# Tuning a minibinder against a rotifer lipid transfer protein

The target is a phosphatidylinositol transfer protein N-terminal domain-containing protein from Bdelloidea, the bdelloid rotifers. Its binding site combines hydrophobic helix and strand surfaces with loops rich in charged residues.

The target sequence, possibly one domain of the full protein: MKLKEYRIPMPLTLDEYRLGQQWTEIELLKESLQTYSTCITISDNISEEKRLEIIHEKLPLRLQSTINSSIQMKHKKYYIKDQKSKFFDFFSFKSKIDLILDEYSWDNWPYTLTIIENIENSIRIIIQSYYKNISLSQINLNSQLYFSLNDEQRKYLKDYEIINISERFEDKKDYRIDEDPTRNISLKKPNLLPLQFNTKWYENLSKNQSLMCAHKLIELIIIDEESFFTRATNKILWSSILKTQKMLYHRFHQKMICNIDKWIDKTMENIYEEEKSLENSIK

The starting binder, with 66 residues and two helices: GEEDLSDGEKLILHFQRAYDAMERYLRRRSGGSPADEAEVERKLQKLAAFFAFVLALFYFQRPPKD

Structure prediction before any mutation:
Amino acid sequence: MKLKEYRIPMPLTLDEYRLGQQWTEIELLKESLQTYSTCITISDNISEEKRLEIIHEKLPLRLQSTINSSIQMKHKKYYIKDQKSKFFDFFSFKSKIDLILDEYSWDNWPYTLTIIENIENSIRIIIQSYYKNISLSQINLNSQLYFSLNDEQRKYLKDYEIINISERFEDKKDYRIDEDPTRNISLKKPNLLPLQFNTKWYENLSKNQSLMCAHKLIELIIIDEESFFTRATNKILWSSILKTQKMLYHRFHQKMICNIDKWIDKTMENIYEEEKSLENSIK
Amino acid sequence: GEEDLSDGEKLILHFQRAYDAMERYLRRRSGGSPADEAEVERKLQKLAAFFAFVLALFYFQRPPKD
Repeated sequence: MKLKEYRIPMPLTLDEYRLGQQWTEIELLKESLQTYSTCITISDNISEEKRLEIIHEKLPLRLQSTINSSIQMKHKKYYIKDQKSKFFDFFSFKSKIDLILDEYSWDNWPYTLTIIENIENSIRIIIQSYYKNISLSQINLNSQLYFSLNDEQRKYLKDYEIINISERFEDKKDYRIDEDPTRNISLKKPNLLPLQFNTKWYENLSKNQSLMCAHKLIELIIIDEESFFTRATNKILWSSILKTQKMLYHRFHQKMICNIDKWIDKTMENIYEEEKSLENSIK
Repeated sequence: GEEDLSDGEKLILHFQRAYDAMERYLRRRSGGSPADEAEVERKLQKLAAFFAFVLALFYFQRPPKD
């Protein structure tokens, strides 16, 4: 079984986090569209019939009840068209495999569900997310309070991992000083930043400071067959997925908080208008 | 060295090493027949597909810096 939980404490209210999350997703989409090798298509006017088909085909039965056909679904397809990247020189020689990624997402705030899979449907990742205002004592609450788990999963999932945004990436080449919460300030939210470097800052909040937690549960499903790979090969795959998702969550939340002055005064309506404008420019 | 590589470049290097190690393992155990070599190729293509999936997660969710 391949199942992992991450928890990301943030010095925000739930409502503030929702704004920041959406703003950060839009910024990452803008940056992705500016890359030399990325093409992205986005669809959000998907028929009820097609939404039901995707739910029944791609979700385990236990999760189908968490999402219904009335909840908006967004489909993003990512693919690389430029063959000049040195990353593709390695794989085009050895694998002859296109880098294509399908993402299906449902927003049932404060719960979200995301499916990420390749075009051939050989690998599927299911990410459940739950977001909550918390007190310090609530960081350690049992995952069963947030996620639909069967008996086997409840026995398997014993621990979570905290992603602490006051920590820095190990490699200085990937370090971004403008995304380091220990080296930036906020003019609009005095006393929010800087965080103290490499500390459990969320244990030392003042009475006036907010705390929320993003809970992310990652499940890997190998569609083809588990017997195709040896146990060692599946372990390498799973550990690589976990490392990648952890790095993405860490950087995403550092980017969010370090840019708080750019988004904190926006409304959800402002954010949706920006999102629609950007998405229409892609179509 | 590795100290000059981005996270994405390190991930590709890791996958290259893993792919080459698996290829050596599979070819040592192959009988050399066309059927055996076709099965080796099939397994390596599946491994490459899994590595390509992880790279897509990394690059499409985190665009590279300039």

All structures and binding effects here come from computation, and none has been measured. Each step mutates the working design, meaning the best binder so far.

## The charged loops and the helix flanks

True or false: D7R+P64V weakens binding? False, predicted binding barely shifts. Binder D7 sits near the target's equally negative D171 and D174. Arginine forms salt bridges with them but approaches target K243, perhaps trading one repulsion for another. Binder position 64 only grazes the target either way. The start remains the working design.

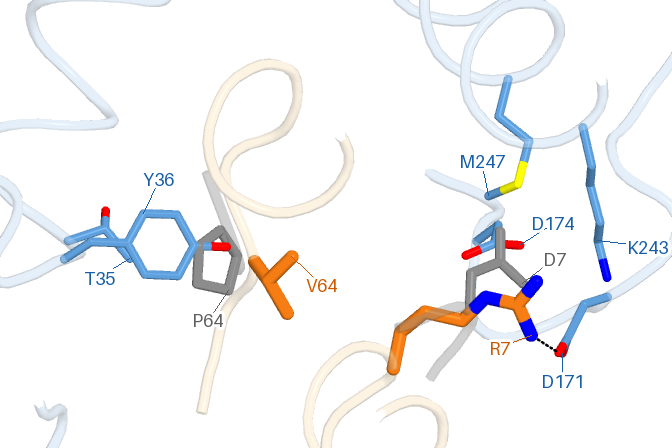
D7R+P64V, with old side chains in gray, new ones in orange and target residues, including T35, D171, D174 and K243, in blue. These views use one predicted model apiece and draw its polar contacts as dashes; some don't hold up in repeat predictions, and the text doesn't count them.

What is the verdict on K46L: tighter, looser or the same? The same, by prediction, so it is dropped. Leucine gives up the salt bridge to target D224 and contact with F228 while staying against F229, which suggests the bridge is dispensable.

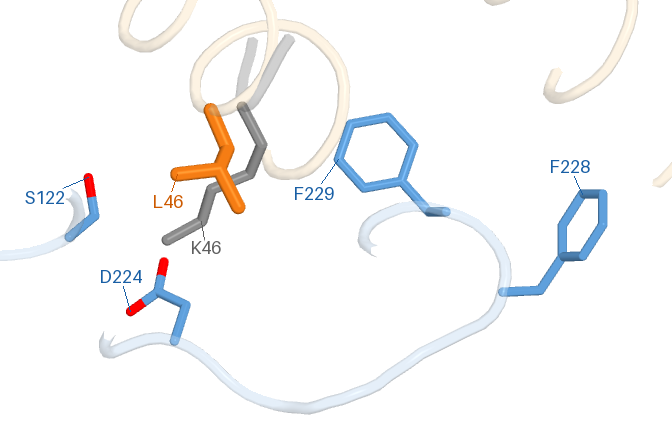
K46L with target D224, F228 and F229.

Does the D4Y+K46M variant bind more tightly than the working design? No, computed binding is essentially unchanged, and neither mutation stays. Binder position 4 loses its backbone hydrogen bond to target K173. Methionine, like leuciné before it, rests on target F229 without a salt bridge.

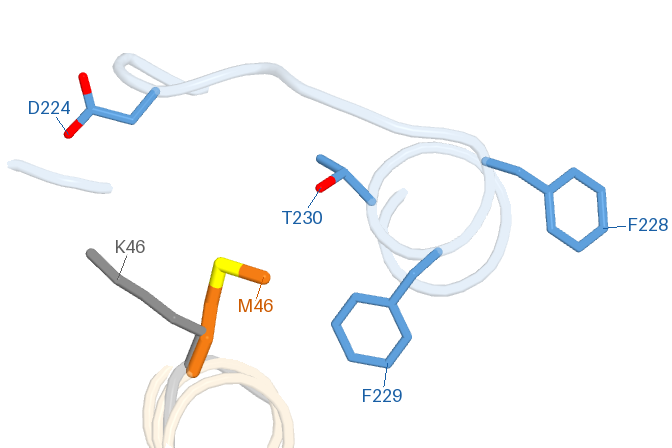
K46M with target D224, F228, F229 and T230.

Does Q61F tend to improve or spoil binding? It is predicted to do neither. The ring keeps glutamine's contact with target L248 and also reaches Y78, but the extra contact does not earn it a place.

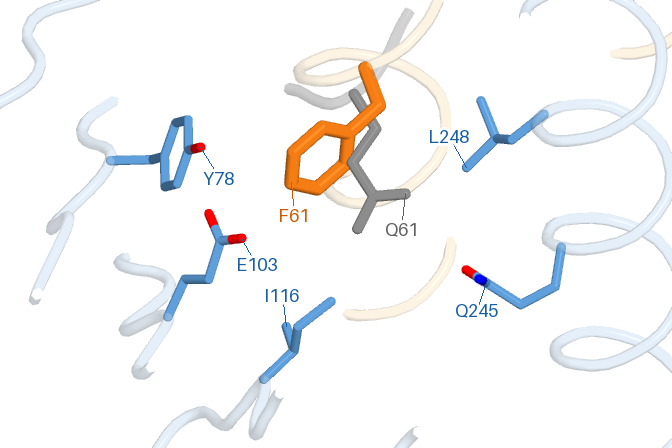
Q61F with target Y78, I116 and L248.

Any binding benefit from L47A? No predicted benefit, and no harm. Leucine lies against target F229, which alanine hardly reaches, so that packing seems to matter little. Binder L47 stays.

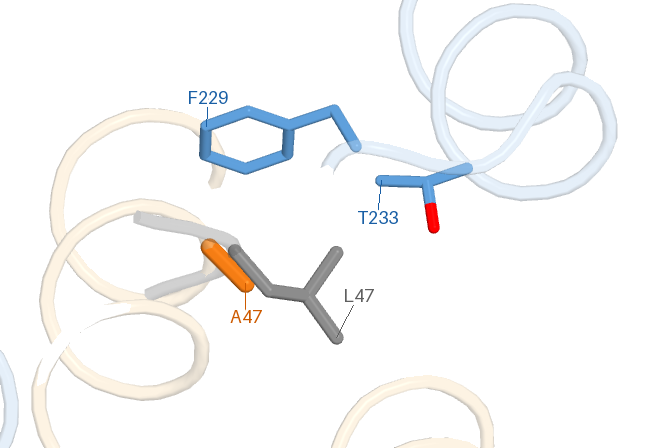
L47A with target F229 and T233.

True or false: E9T makes a weaker binder? False, modelled binding holds steady. Threonine loses the salt bridge to target K173 and finds no lasting contact, so this charge pair also looks optional. The working design keeps E9.

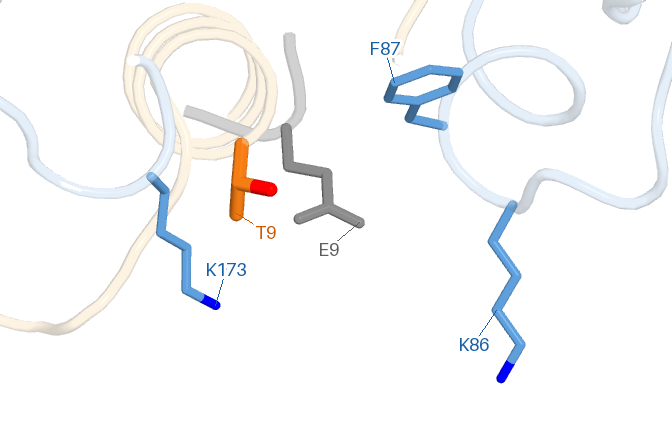
E9T with target K86, F87 and K173.

Tighter, looser or the same with D7K? Predicted binding is the same, so lysine is set aside. Like arginine, it pairs with target D171 and D174. Losses elsewhere, including binder F58's contact with target T244, may offset the better charge match.

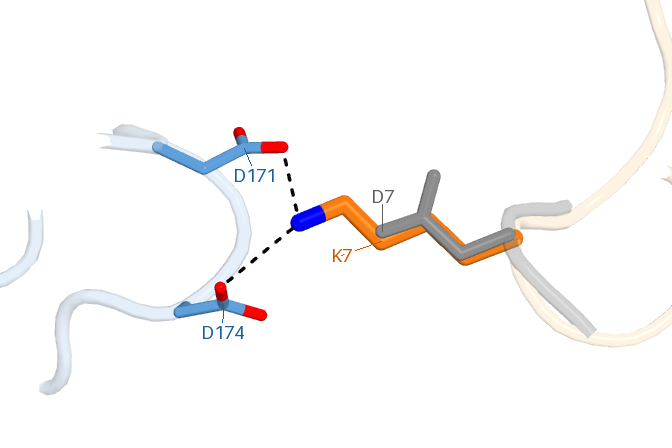
D7K with target D171 and D174, the old binder overlaid on the new pose.

Does D20P tighten the binder's hold? No, expected binding is much as before, and it is not kept. Neither residue makes steady contact with the target. Proline usually strains a helix, but no cost shows here.

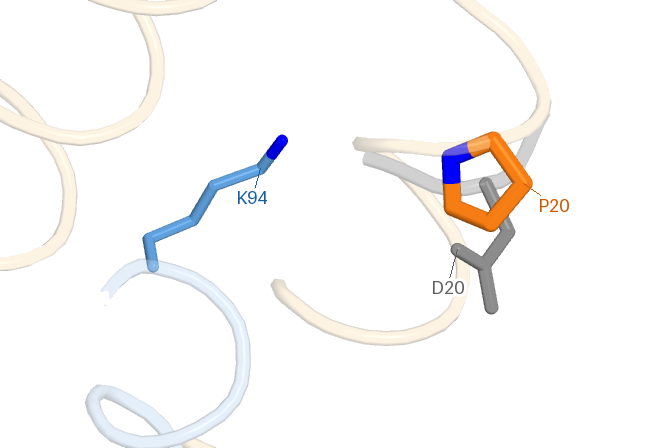
D20P with target K94.

Would R42E help or hurt? Neither, the prediction says. Arginine only brushes target F228 and glutamate has no regular partner, so the charge reversal probably has little to disturb. The start is still the working design.

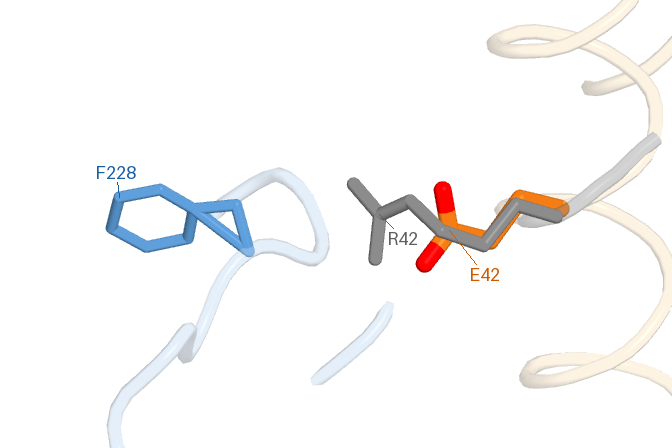
R42E with target F228.

## The central hydrophobic surface

Is anything gained from F50Q? Yes, a large predicted benefit, and it joins the working design. Phenylalanine sits among target I123, F229 and L237. Glutamine stays against I123 and L237 and adds a hydrogen bond to the backbone of target S122. Its amide likely satisfies a polar backbone group in an otherwise greasy patch, which a phenyl ring cannot do.

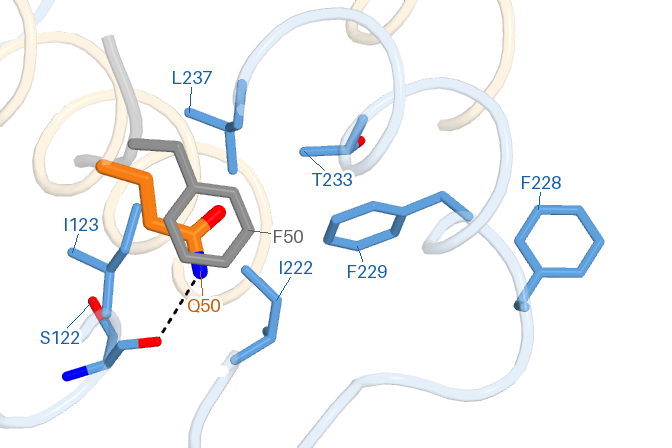
F50Q with target S122, I123, F229 and L237.

True or false: I12W+F58S loosens binding? False, the prediction hardly moves, and the pair is left out. Tryptophan spreads over target F87, F88, F90 and F91 and hydrogen bonds to F87's backbone, while serine largely gives up the packing against target T244 and M247. A gain and a loss may be cancelling.

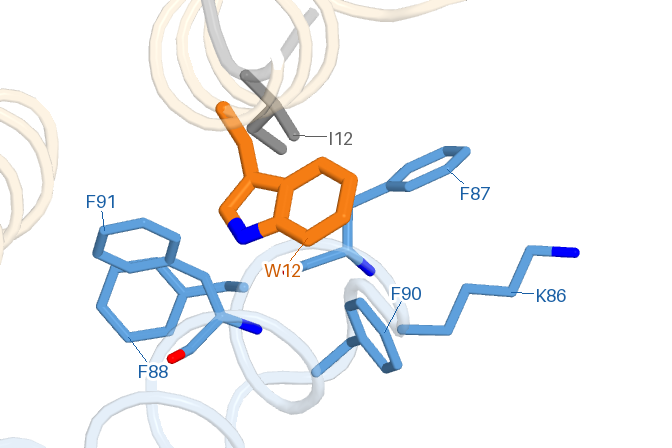
I12W with target F87, F88, F90 and F91.

What is the verdict on L47F+K65G? Far looser predicted binding, so both are discarded. Binder position 47 touches target T233 before and after, while glycine loses lysine's hydrogen bond to the backbone of target Y175. The ring may crowd the interface, or the binder's tail may lose an anchor, and this step cannot separate the two.

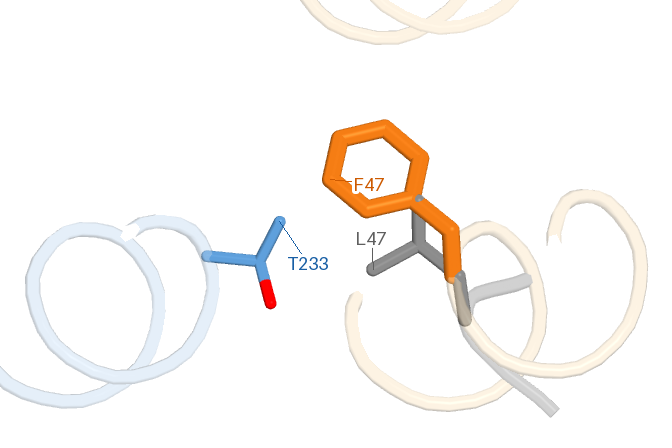
L47F with target T233.

## The second helix, the tail and their neighbors

Does the D7A+R62F variant bind more tightly? Yes, it is predicted to, and it becomes the working design. Alanine removes a negative charge beside target D171, and its backbone hydrogen bonds to D174. Binder R62 only skims the target by this stage, whereas phenylalanine settles against target F169, D174, M247 and R251. Both reduced repulsion and added packing could contribute.

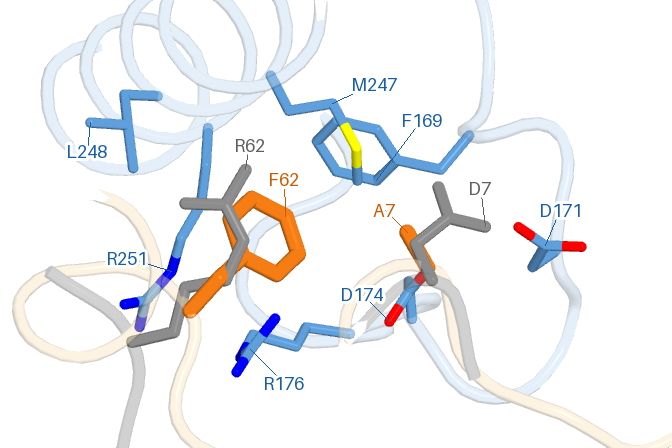
D7A+R62F with target F169, D171, D174, M247 and R251.

Does F62Y improve or spoil things? Seemingly neither, as computed, so binder F62 stays. Of phenylalanine's target contacts, tyrosine retains only R251. Either the others are not essential, or a new salt bridge from binder R42 to target E225 compensates.

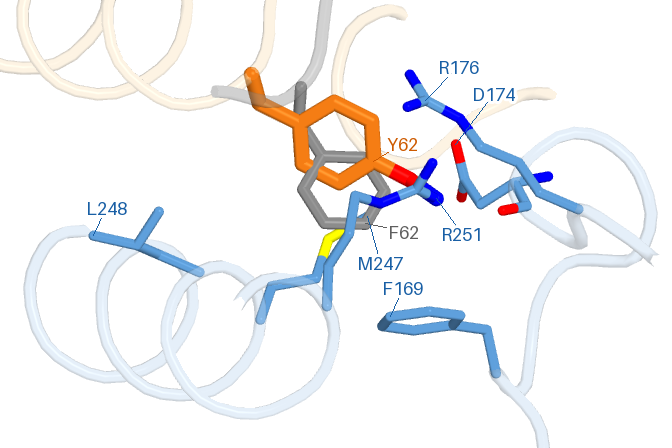
F62Y with target F169, M247 and R251.

Any benefit from L57V? Yes, predicted binding improves, and valine is carried forward. Leucine presses on target I116, while valine only lightly meets L101, I116, Q245 and L248. These contacts do not explain the gain, though a smaller residue may let the helix seat better: binder F58 now reaches target L248.

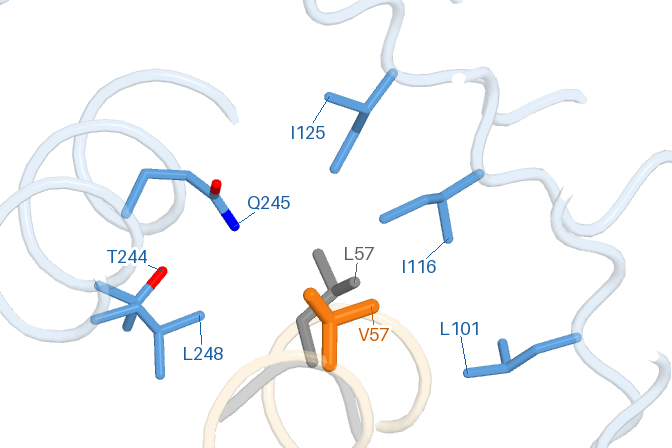
L57V with target L101, I116, Q245 and L248.

True or false: A7V+F51L weakens binding? True, it is predicted to be far weaker, and the pair is rejected. Valine keeps the backbone hydrogen bond to target D174 and adds packing there and on K243. Leucine scarcely reaches target F91, I236 and L237, which the phenylalanine covers. Losing the ring is the likelier cause, although neither mutation is tested alone.

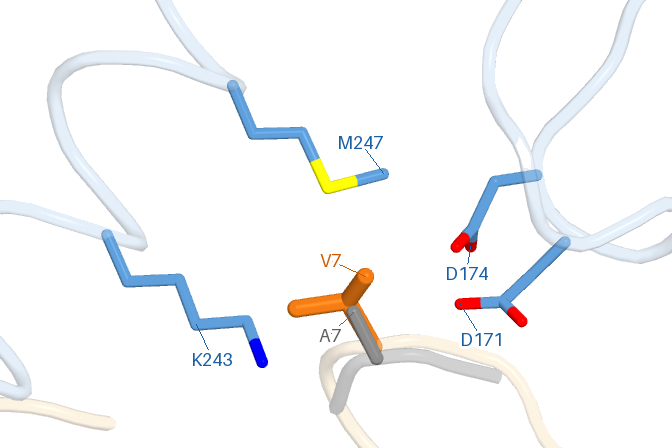
A7V with target D171, D174, K243 and M247.

## What this target wants

The best design carries D7A+F50Q+L57V+R62F and is predicted to bind far better than the start.

Its sequence: GEEDLSAGEKLILHFQRAYDAMERYLRRRSGGSPADEAEVERKLQKLAAQFAFVLAVFYFQFPPKD

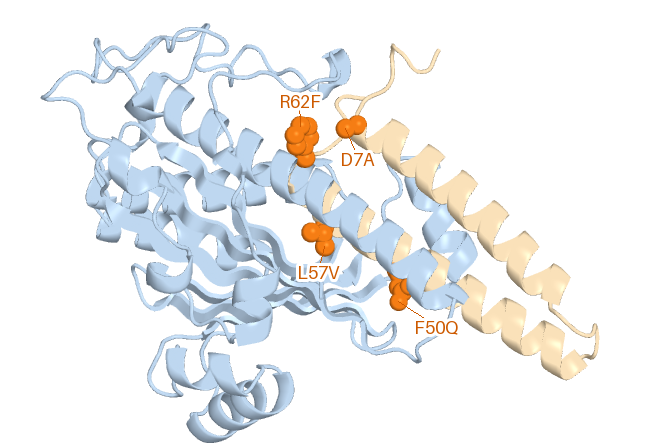
The final complex, with the target in pale blue, the binder in pale orange and side chains that differ from the start as orange spheres.

In this confidently modelled interface, binder F15, F51 and L55 gather on target F91, binder F53 and F60 cover the target's strands, and binder F58 lies along target T244, M247 and L248. Most of these roles rest on structure alone.

Around that hydrophobic core, the predictions favor glutamine at binder position 50, where it can hydrogen bond to the target backbone (at N121 in the final design), and the compact valine at 57. They also favor alanine at 7 together with an aromatic ring at 62, either phenylalanine or tyrosine.

They give little reason to chase salt bridges at binder positions 7, 9 or 46. They argue against combining a ring at 47 with glycine at 65, or valine at 7 with leucine at 51, so the cautious choice is to keep the binder's A7, L47, F51 and K65.